# Editing a nanobody against flagellar FliJ

Target, the flagellar protein FliJ: MTTRALPLNRLVELREREVDRLTADFAAREAMRQRYVGNIERMQALCRESGASGSVSPALAANFAGYKESLIQLAESHRTDLAAHEAQMVVAQQALHQAARGHEVLRQVVEKQAHALQRAEGVREQKRVDDLASQVWLRGRS

Starting nanobody (the binder): QVQLVETGGGLVQPGGSLRLSCTASGFTFSANFMTWYRQAPGKQRELVAVISTRTGVTNYTDSVRGRFTISRDNTKNMVYLQMNSLKPEDTAVYYCNVLSSDSWGQGTQVTVSS

Structure prediction before any mutation:
Amino acid sequence: MTTRALPLNRLVELREREVDRLTADFAAREAMRQRYVGNIERMQALCRESGASGSVSPALAANFAGYKESLIQLAESHRTDLAAHEAQMVVAQQALHQAARGHEVLRQVVEKQAHALQRAEGVREQKRVDDLASQVWLRGRS
Amino acid sequence: QVQLVETGGGLVQPGGSLRLSCTASGFTFSANFMTWYRQAPGKQRELVAVISTRTGVTNYTDSVRGRFTISRDNTKNMVYLQMNSLKPEDTAVYYCNVLSSDSWGQGTQVTVSS
């Protein structure tokens, strides 16, 4: 049983689409990282602002302290998520670079194969031309 | 060997524009993926934009989408980054590269300050 292999040019195209897809995925991961950073910065800004009300009520002061503590805890939770996301982005970047390298290696193989086929076809065509010239010469004698 | 030369950086006011240029050699330019990265002080180098030089397909990070445009000229082996509506957050050294390479040029400094 013979399995039909994909032509090398088709494999280069498939690898190119994979690089395109991984690039878009990495861009989306960068967008998510920016959202984490922005959310953390907003929570920190709210903590800095939360003492500006001017209230003297003990109950209201206790509510502001609880609010600030909740923001601090939420910001730390987001920092943990950001660190995990950034670690995943390092892996994703390595995968993208590996895919790009694999694409380039395959493209070079295809380029070398195409040049070799062109040289081989040129040799066969020259032989056909030489053979035909010899046949014409021999017919002209007879 | 991959060689990359970035030019076109400078000092601009917020809202201004710059066009970066990259001259590339040492690889088959017209069938590759060209990139722009940037590195702000104290931060890791981050991907900004990618273009397939064969097809012209582009990708951008969200922070620059709609403001920056990557383009290429396969006859000159050049990649460009048109940067519009510049913000102080865009201040960085900008590097071009081919996606398959870990070799870097010197980059070009972009500073956005009032």

Numbering runs sequentially along each chain, without an antibody numbering scheme. Structures were modelled and effects on binding were computed, with nothing measured.

The site was helical. One stretch of FliJ presented acidic E16 and D20 beside V19, T23 and F26, while another presented nonpolar L96 and A100 near charged R101, E104 and R107. The binder met it with all three CDR loops and part of its framework. Edits always refer to the binder, and the best design at any point is called the working design.

## Round 1: F33L, S52G, D102S

F33 in CDR1 lay against target E16, V19 and H103, S52 in CDR2 grazed target E16, and D102 in CDR3 formed a salt bridge with target R101. The model suggested that these edits left affinity far lower than before. No reliable pose emerged, perhaps because leucine covered less surface than the aromatic ring.

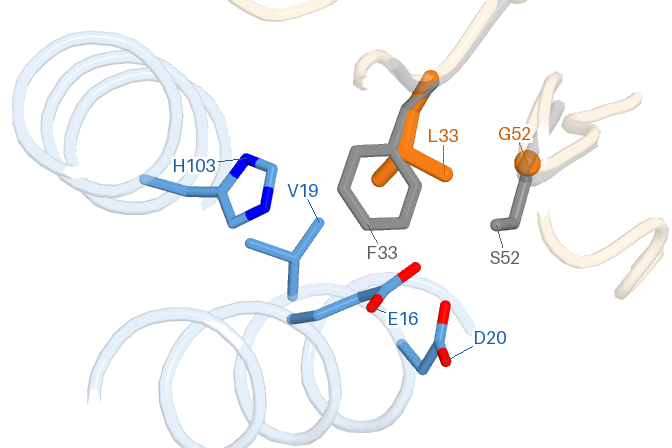
F33L and S52G overlaid on the earlier pose near target E16, V19, D20 and H103, with old side chains gray, new ones orange and target residues blue. These views use one predicted model apiece and draw its polar contacts as dashes; the text follows the consensus of the predictions, so the two can differ.

## Round 2: A31I, R54E, T55E

Binder A31 brushed target H103, E104 and R107. In CDR2, R54 formed a salt bridge with target E16, which T55 only skimmed. Introducing the edits brought a steep decline in predicted binding and an uncertain pose. Placing two carboxylates beside an acidic residue probably replaced attraction with repulsion.

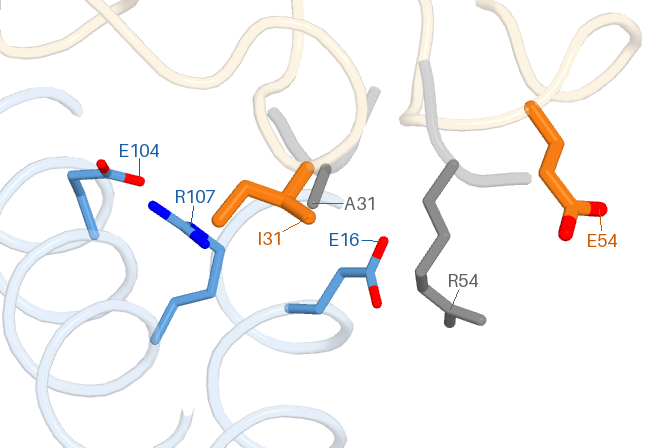
A31I and R54E overlaid on the earlier pose, with target E16, E104 and R107.

## Round 3: N32G, R54S

N32 in CDR1 hydrogen-bonded to target E104, and R54 paired with target E16. Applied to the working design, the edits strongly disfavored binding in the model, which could not place the variant reliably. Both removed polar contacts, so either could have been responsible.

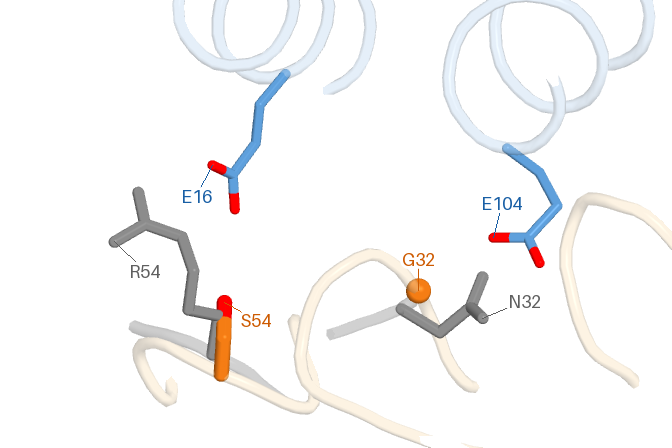
R54S and N32G overlaid on the earlier pose, with target E16 and E104.

## Round 4: R54E, S100N, S101R

R54 again gave up its pairing with target E16. In CDR3, S100 rested on target A100 and R101, with a backbone hydrogen bond to the latter, while S101 had no steady partner. The variant was predicted to be a worse binder than the working design. Its pose was unresolved, but charge reversal beside target E16 was again a plausible cost.

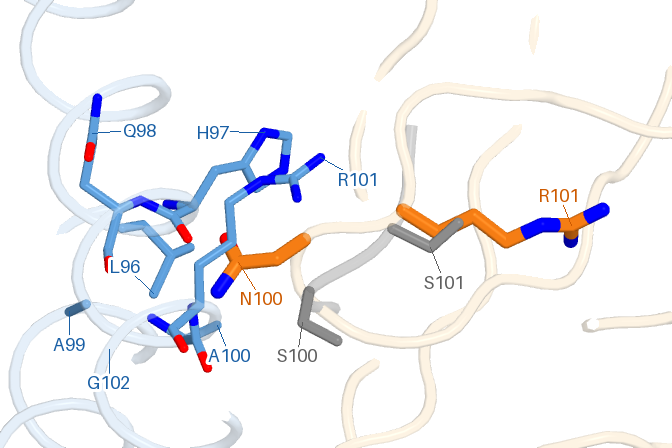
S100N and S101R overlaid on the earlier pose, along target L96 to G102.

## Round 5: F33L, R54G

F33 covered target E16, V19 and H103, and R54 supplied the countercharge to that glutamate. The model suggested much lower affinity and offered no dependable pose. Losing both ring and charge likely weakened the hold on this patch. The starting sequence remained the working design.

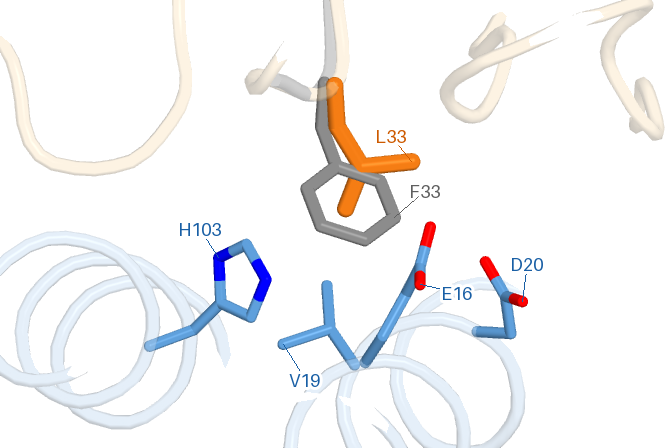
F33L overlaid on the earlier pose, with target E16, V19, D20 and H103.

## Round 6: F33W, S52G, V57R

F33 sat on target E16, V19 and H103, S52 lightly touched target E16, and V57 in CDR2 made no lasting contact. Introducing these edits gave a large improvement in predicted binding, and the variant became the working design.

W33 kept the ring's contacts and added a hydrogen bond to target D20, which phenylalanine's side chain cannot make. R57 leaned on that aspartate and formed a salt bridge with it. G52 had no steady contact, and framework L47 gained packing on target A27. Engaging the aspartate likely helped, though no edit was isolated.

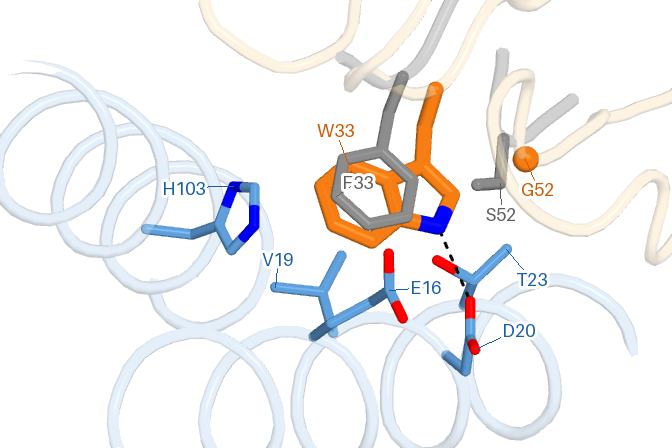
F33W and S52G with target E16, V19, D20, T23 and H103.

## Round 7: W33F, T55Y

W33 packed against target E16, V19 and H103 and hydrogen-bonded to target D20, while T55 grazed target E16. Applied to the working design, this pair was computed to disfavor binding heavily, leaving the pose uncertain. The reversion removed the indole's hydrogen bond donor, although the bulky tyrosine may also have interfered.

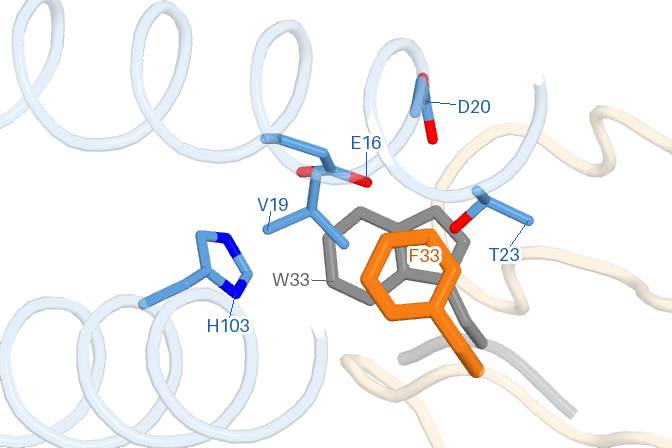
W33F with target E16, V19, D20, T23 and H103.

## Round 8: R57Y, N59G, S100G

R57 was paired with target D20, N59 in CDR2 lay on target T23 and A24, and S100 touched target R101. The variant was a much worse predicted binder than the working design, with no trustworthy pose. Tyrosine could not replace the positive charge, and the glycines may have loosened the loops.

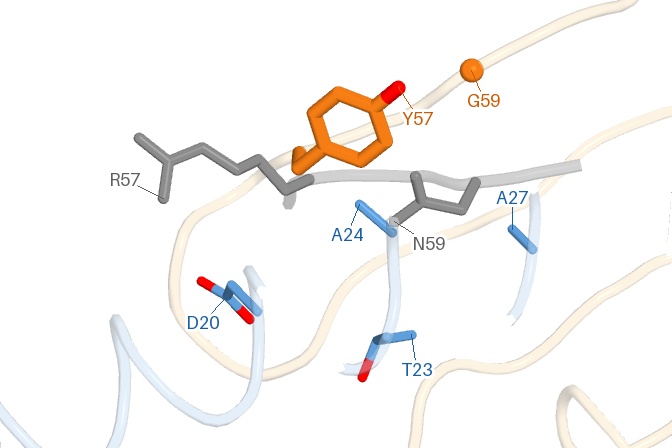
R57Y and N59G with target D20, T23, A24 and A27.

## Round 9: T28Q, L99F

T28 in CDR1 packed against and hydrogen-bonded to target R107, and L99 in CDR3 rested on target L96. The model suggested that the edits left affinity far below that of the working design. No pose was well supported, so crowding by the larger phenylalanine was only a possibility.

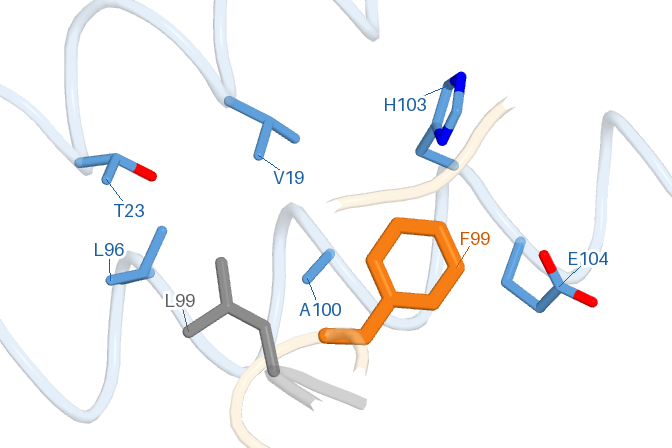
L99F with target V19, T23, L96, A100, H103 and E104.

## Round 10: T28K, A31Y, V50H

Binder T28 and A31 both contacted target R107, while V50 in CDR2 lay against target T23. Introducing the edits caused a sharp fall in computed binding, and the model did not settle on a pose. Lysine may have been repelled by the arginine, and the new rings may have lacked room.

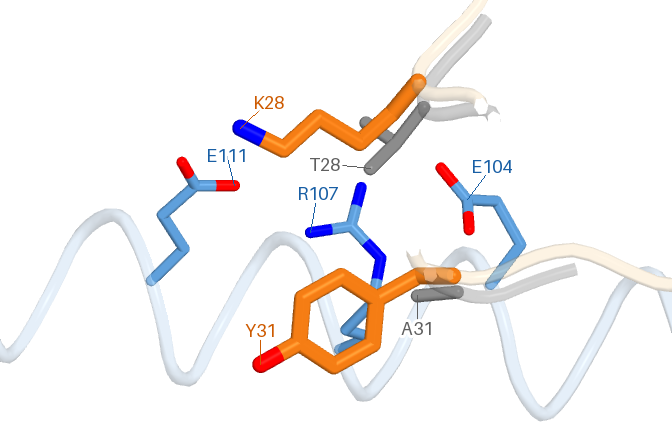
A31Y and T28K with target E104, R107 and E111.

## Round 11: T55V, N59Q

T55 skimmed target E16, and N59 rested on target T23 and A24. Applied to the working design, the pair was predicted to disfavor binding strongly. No reliable pose resulted, and the old contacts did not explain so large a loss from such modest edits.

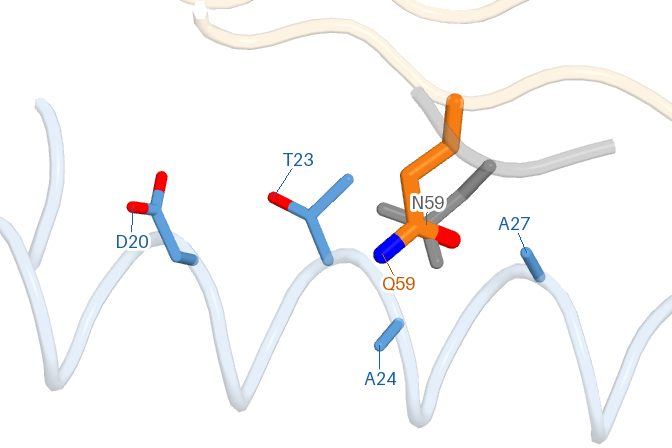
N59Q with target D20, T23, A24 and A27.

## Round 12: T28Y, L99V

T28 hydrogen-bonded to and packed against target R107, while L99 touched target L96. The variant was predicted to bind FliJ better than the working design, and replaced it.

Y28 still lay against target R107, without the hydrogen bond, and V99 kept the contact with target L96. W33 now reached target T23, which N59 left. Binder L47 and S100 gained backbone hydrogen bonds to target E30 and H97, respectively. An aromatic face suits arginine's flat guanidinium group, and the shorter valine may have let the binder settle closer, but their contributions could not be separated.

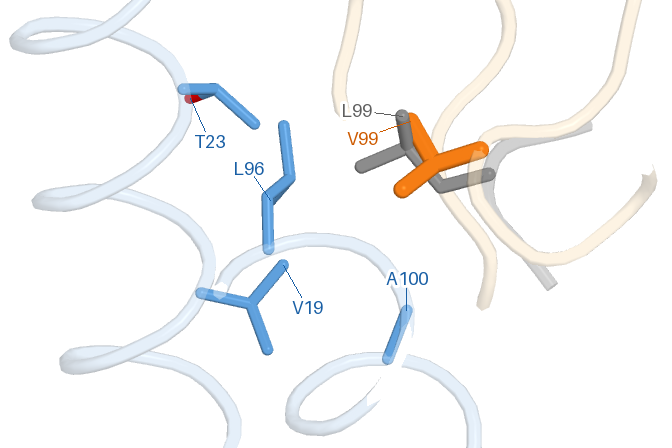
L99V with target V19, T23, L96 and A100.

## Round 13: W33R, V50Y

W33 spanned target E16, V19, T23 and H103 and hydrogen-bonded to target D20, while V50 also touched target T23. The model suggested far lower affinity, without a dependable pose. Arginine matched the nearby acids in charge but probably could not replace the indole's broad packing, and tyrosine may have been too large.

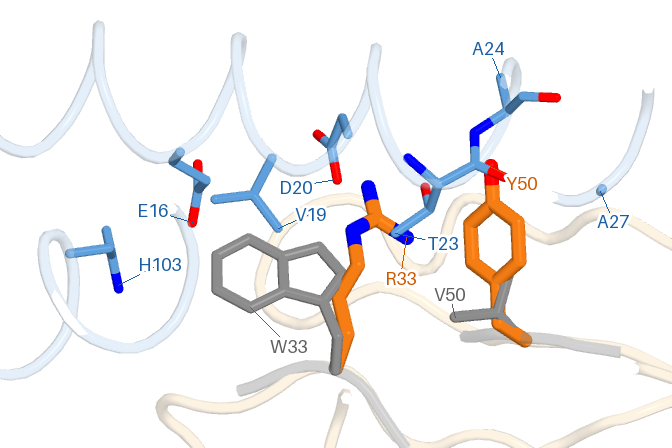
W33R and V50Y overlaid on the earlier pose, with target E16, V19, D20, T23, A24, A27 and H103.

## Round 14: Y28I, S100V, D102E

Y28 lay on target R107. S100 made a backbone hydrogen bond to target H97, which D102 only brushed. Introducing the edits produced a large decline in modelled binding and an unresolved pose. Isoleucine lacked the flat ring, and branched valine may have disturbed the CDR3 backbone.

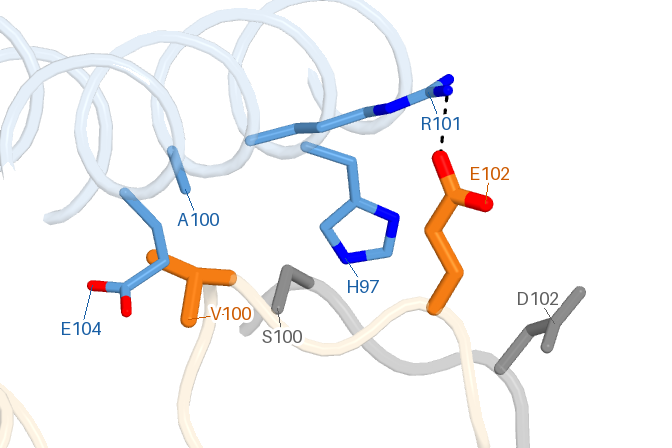
S100V and D102E with target H97, A100, R101 and E104.

## Round 15: Y28R, R54E, R57L

Y28 contacted target R107, R54 packed and paired with target E16, and R57 rested on target D20. Applied to the working design, the edits greatly disfavored predicted binding, and placement was uncertain. Like charges would have met at target R107 and E16, a likely penalty, while target D20 lost a positive neighbor.

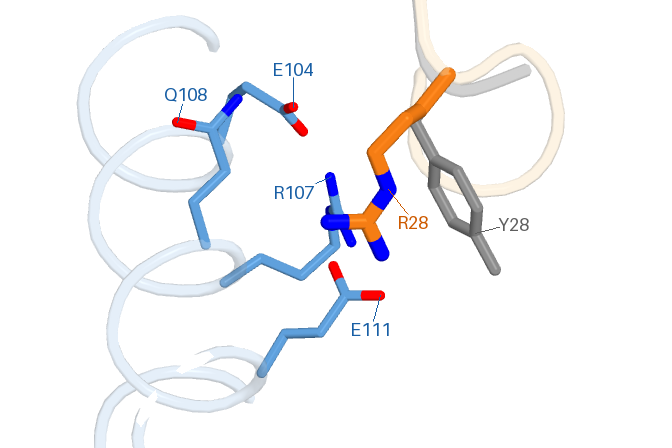
Y28R overlaid on the earlier pose, with target E104, R107, Q108 and E111.

## Round 16: V99N, S100N

V99 packed against target L96, and S100 had its backbone hydrogen bond to target H97. The variant was computed to be a far worse binder than the working design, with no reliable pose. A polar amide was probably a poor partner for the target leucine.

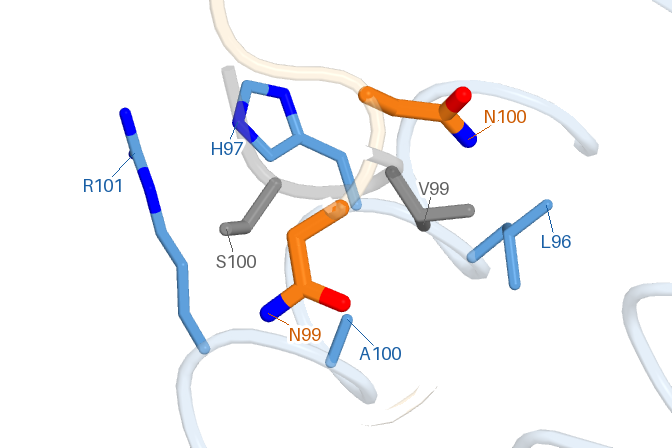
S100N and V99N with target L96, H97, A100 and R101.

## The final design and what FliJ wants

The round 12 design was best overall, carrying T28Y, F33W, S52G, V57R and L99V. It had a confidently modelled interface and was predicted to bind far better than the start.

Final sequence: QVQLVETGGGLVQPGGSLRLSCTASGFYFSANWMTWYRQAPGKQRELVAVIGTRTGRTNYTDSVRGRFTISRDNTKNMVYLQMNSLKPEDTAVYYCNVVSSDSWGQGTQVTVSS

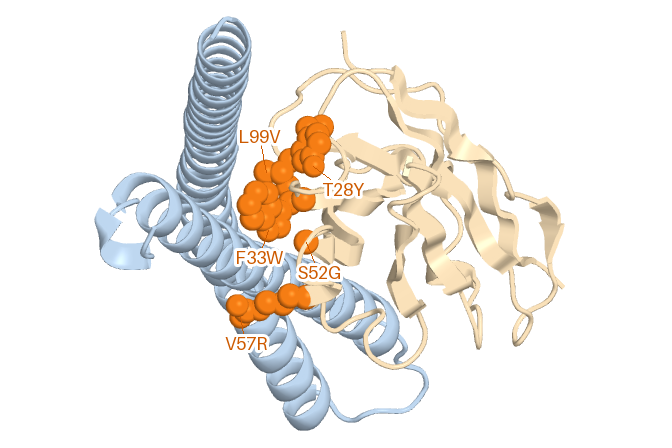
The final complex, with FliJ pale blue, the binder pale orange and side chains that differ from the start as orange spheres.

Because edits always came in groups, preferences at single positions are inferences. The predictions favor tryptophan at binder position 33, covering target E16, V19, T23 and H103 while hydrogen-bonding to D20, with arginines at binder 54 and 57 facing target E16 and D20. They also favor tyrosine at binder 28 against target R107, a compact aliphatic residue at binder 99 against target L96, and retaining binder V50, N59 and S100.

The unedited framework shared the interface: binder L47 lay on target F26, A27 and E30, while binder K43 and E46 formed salt bridges with target E41 and R33, respectively.

The predictions argue against acidic residues beside target E16, positive residues facing target R107, loss of the ring at binder 33, larger side chains at binder 50, and aromatic or polar replacements at binder 99.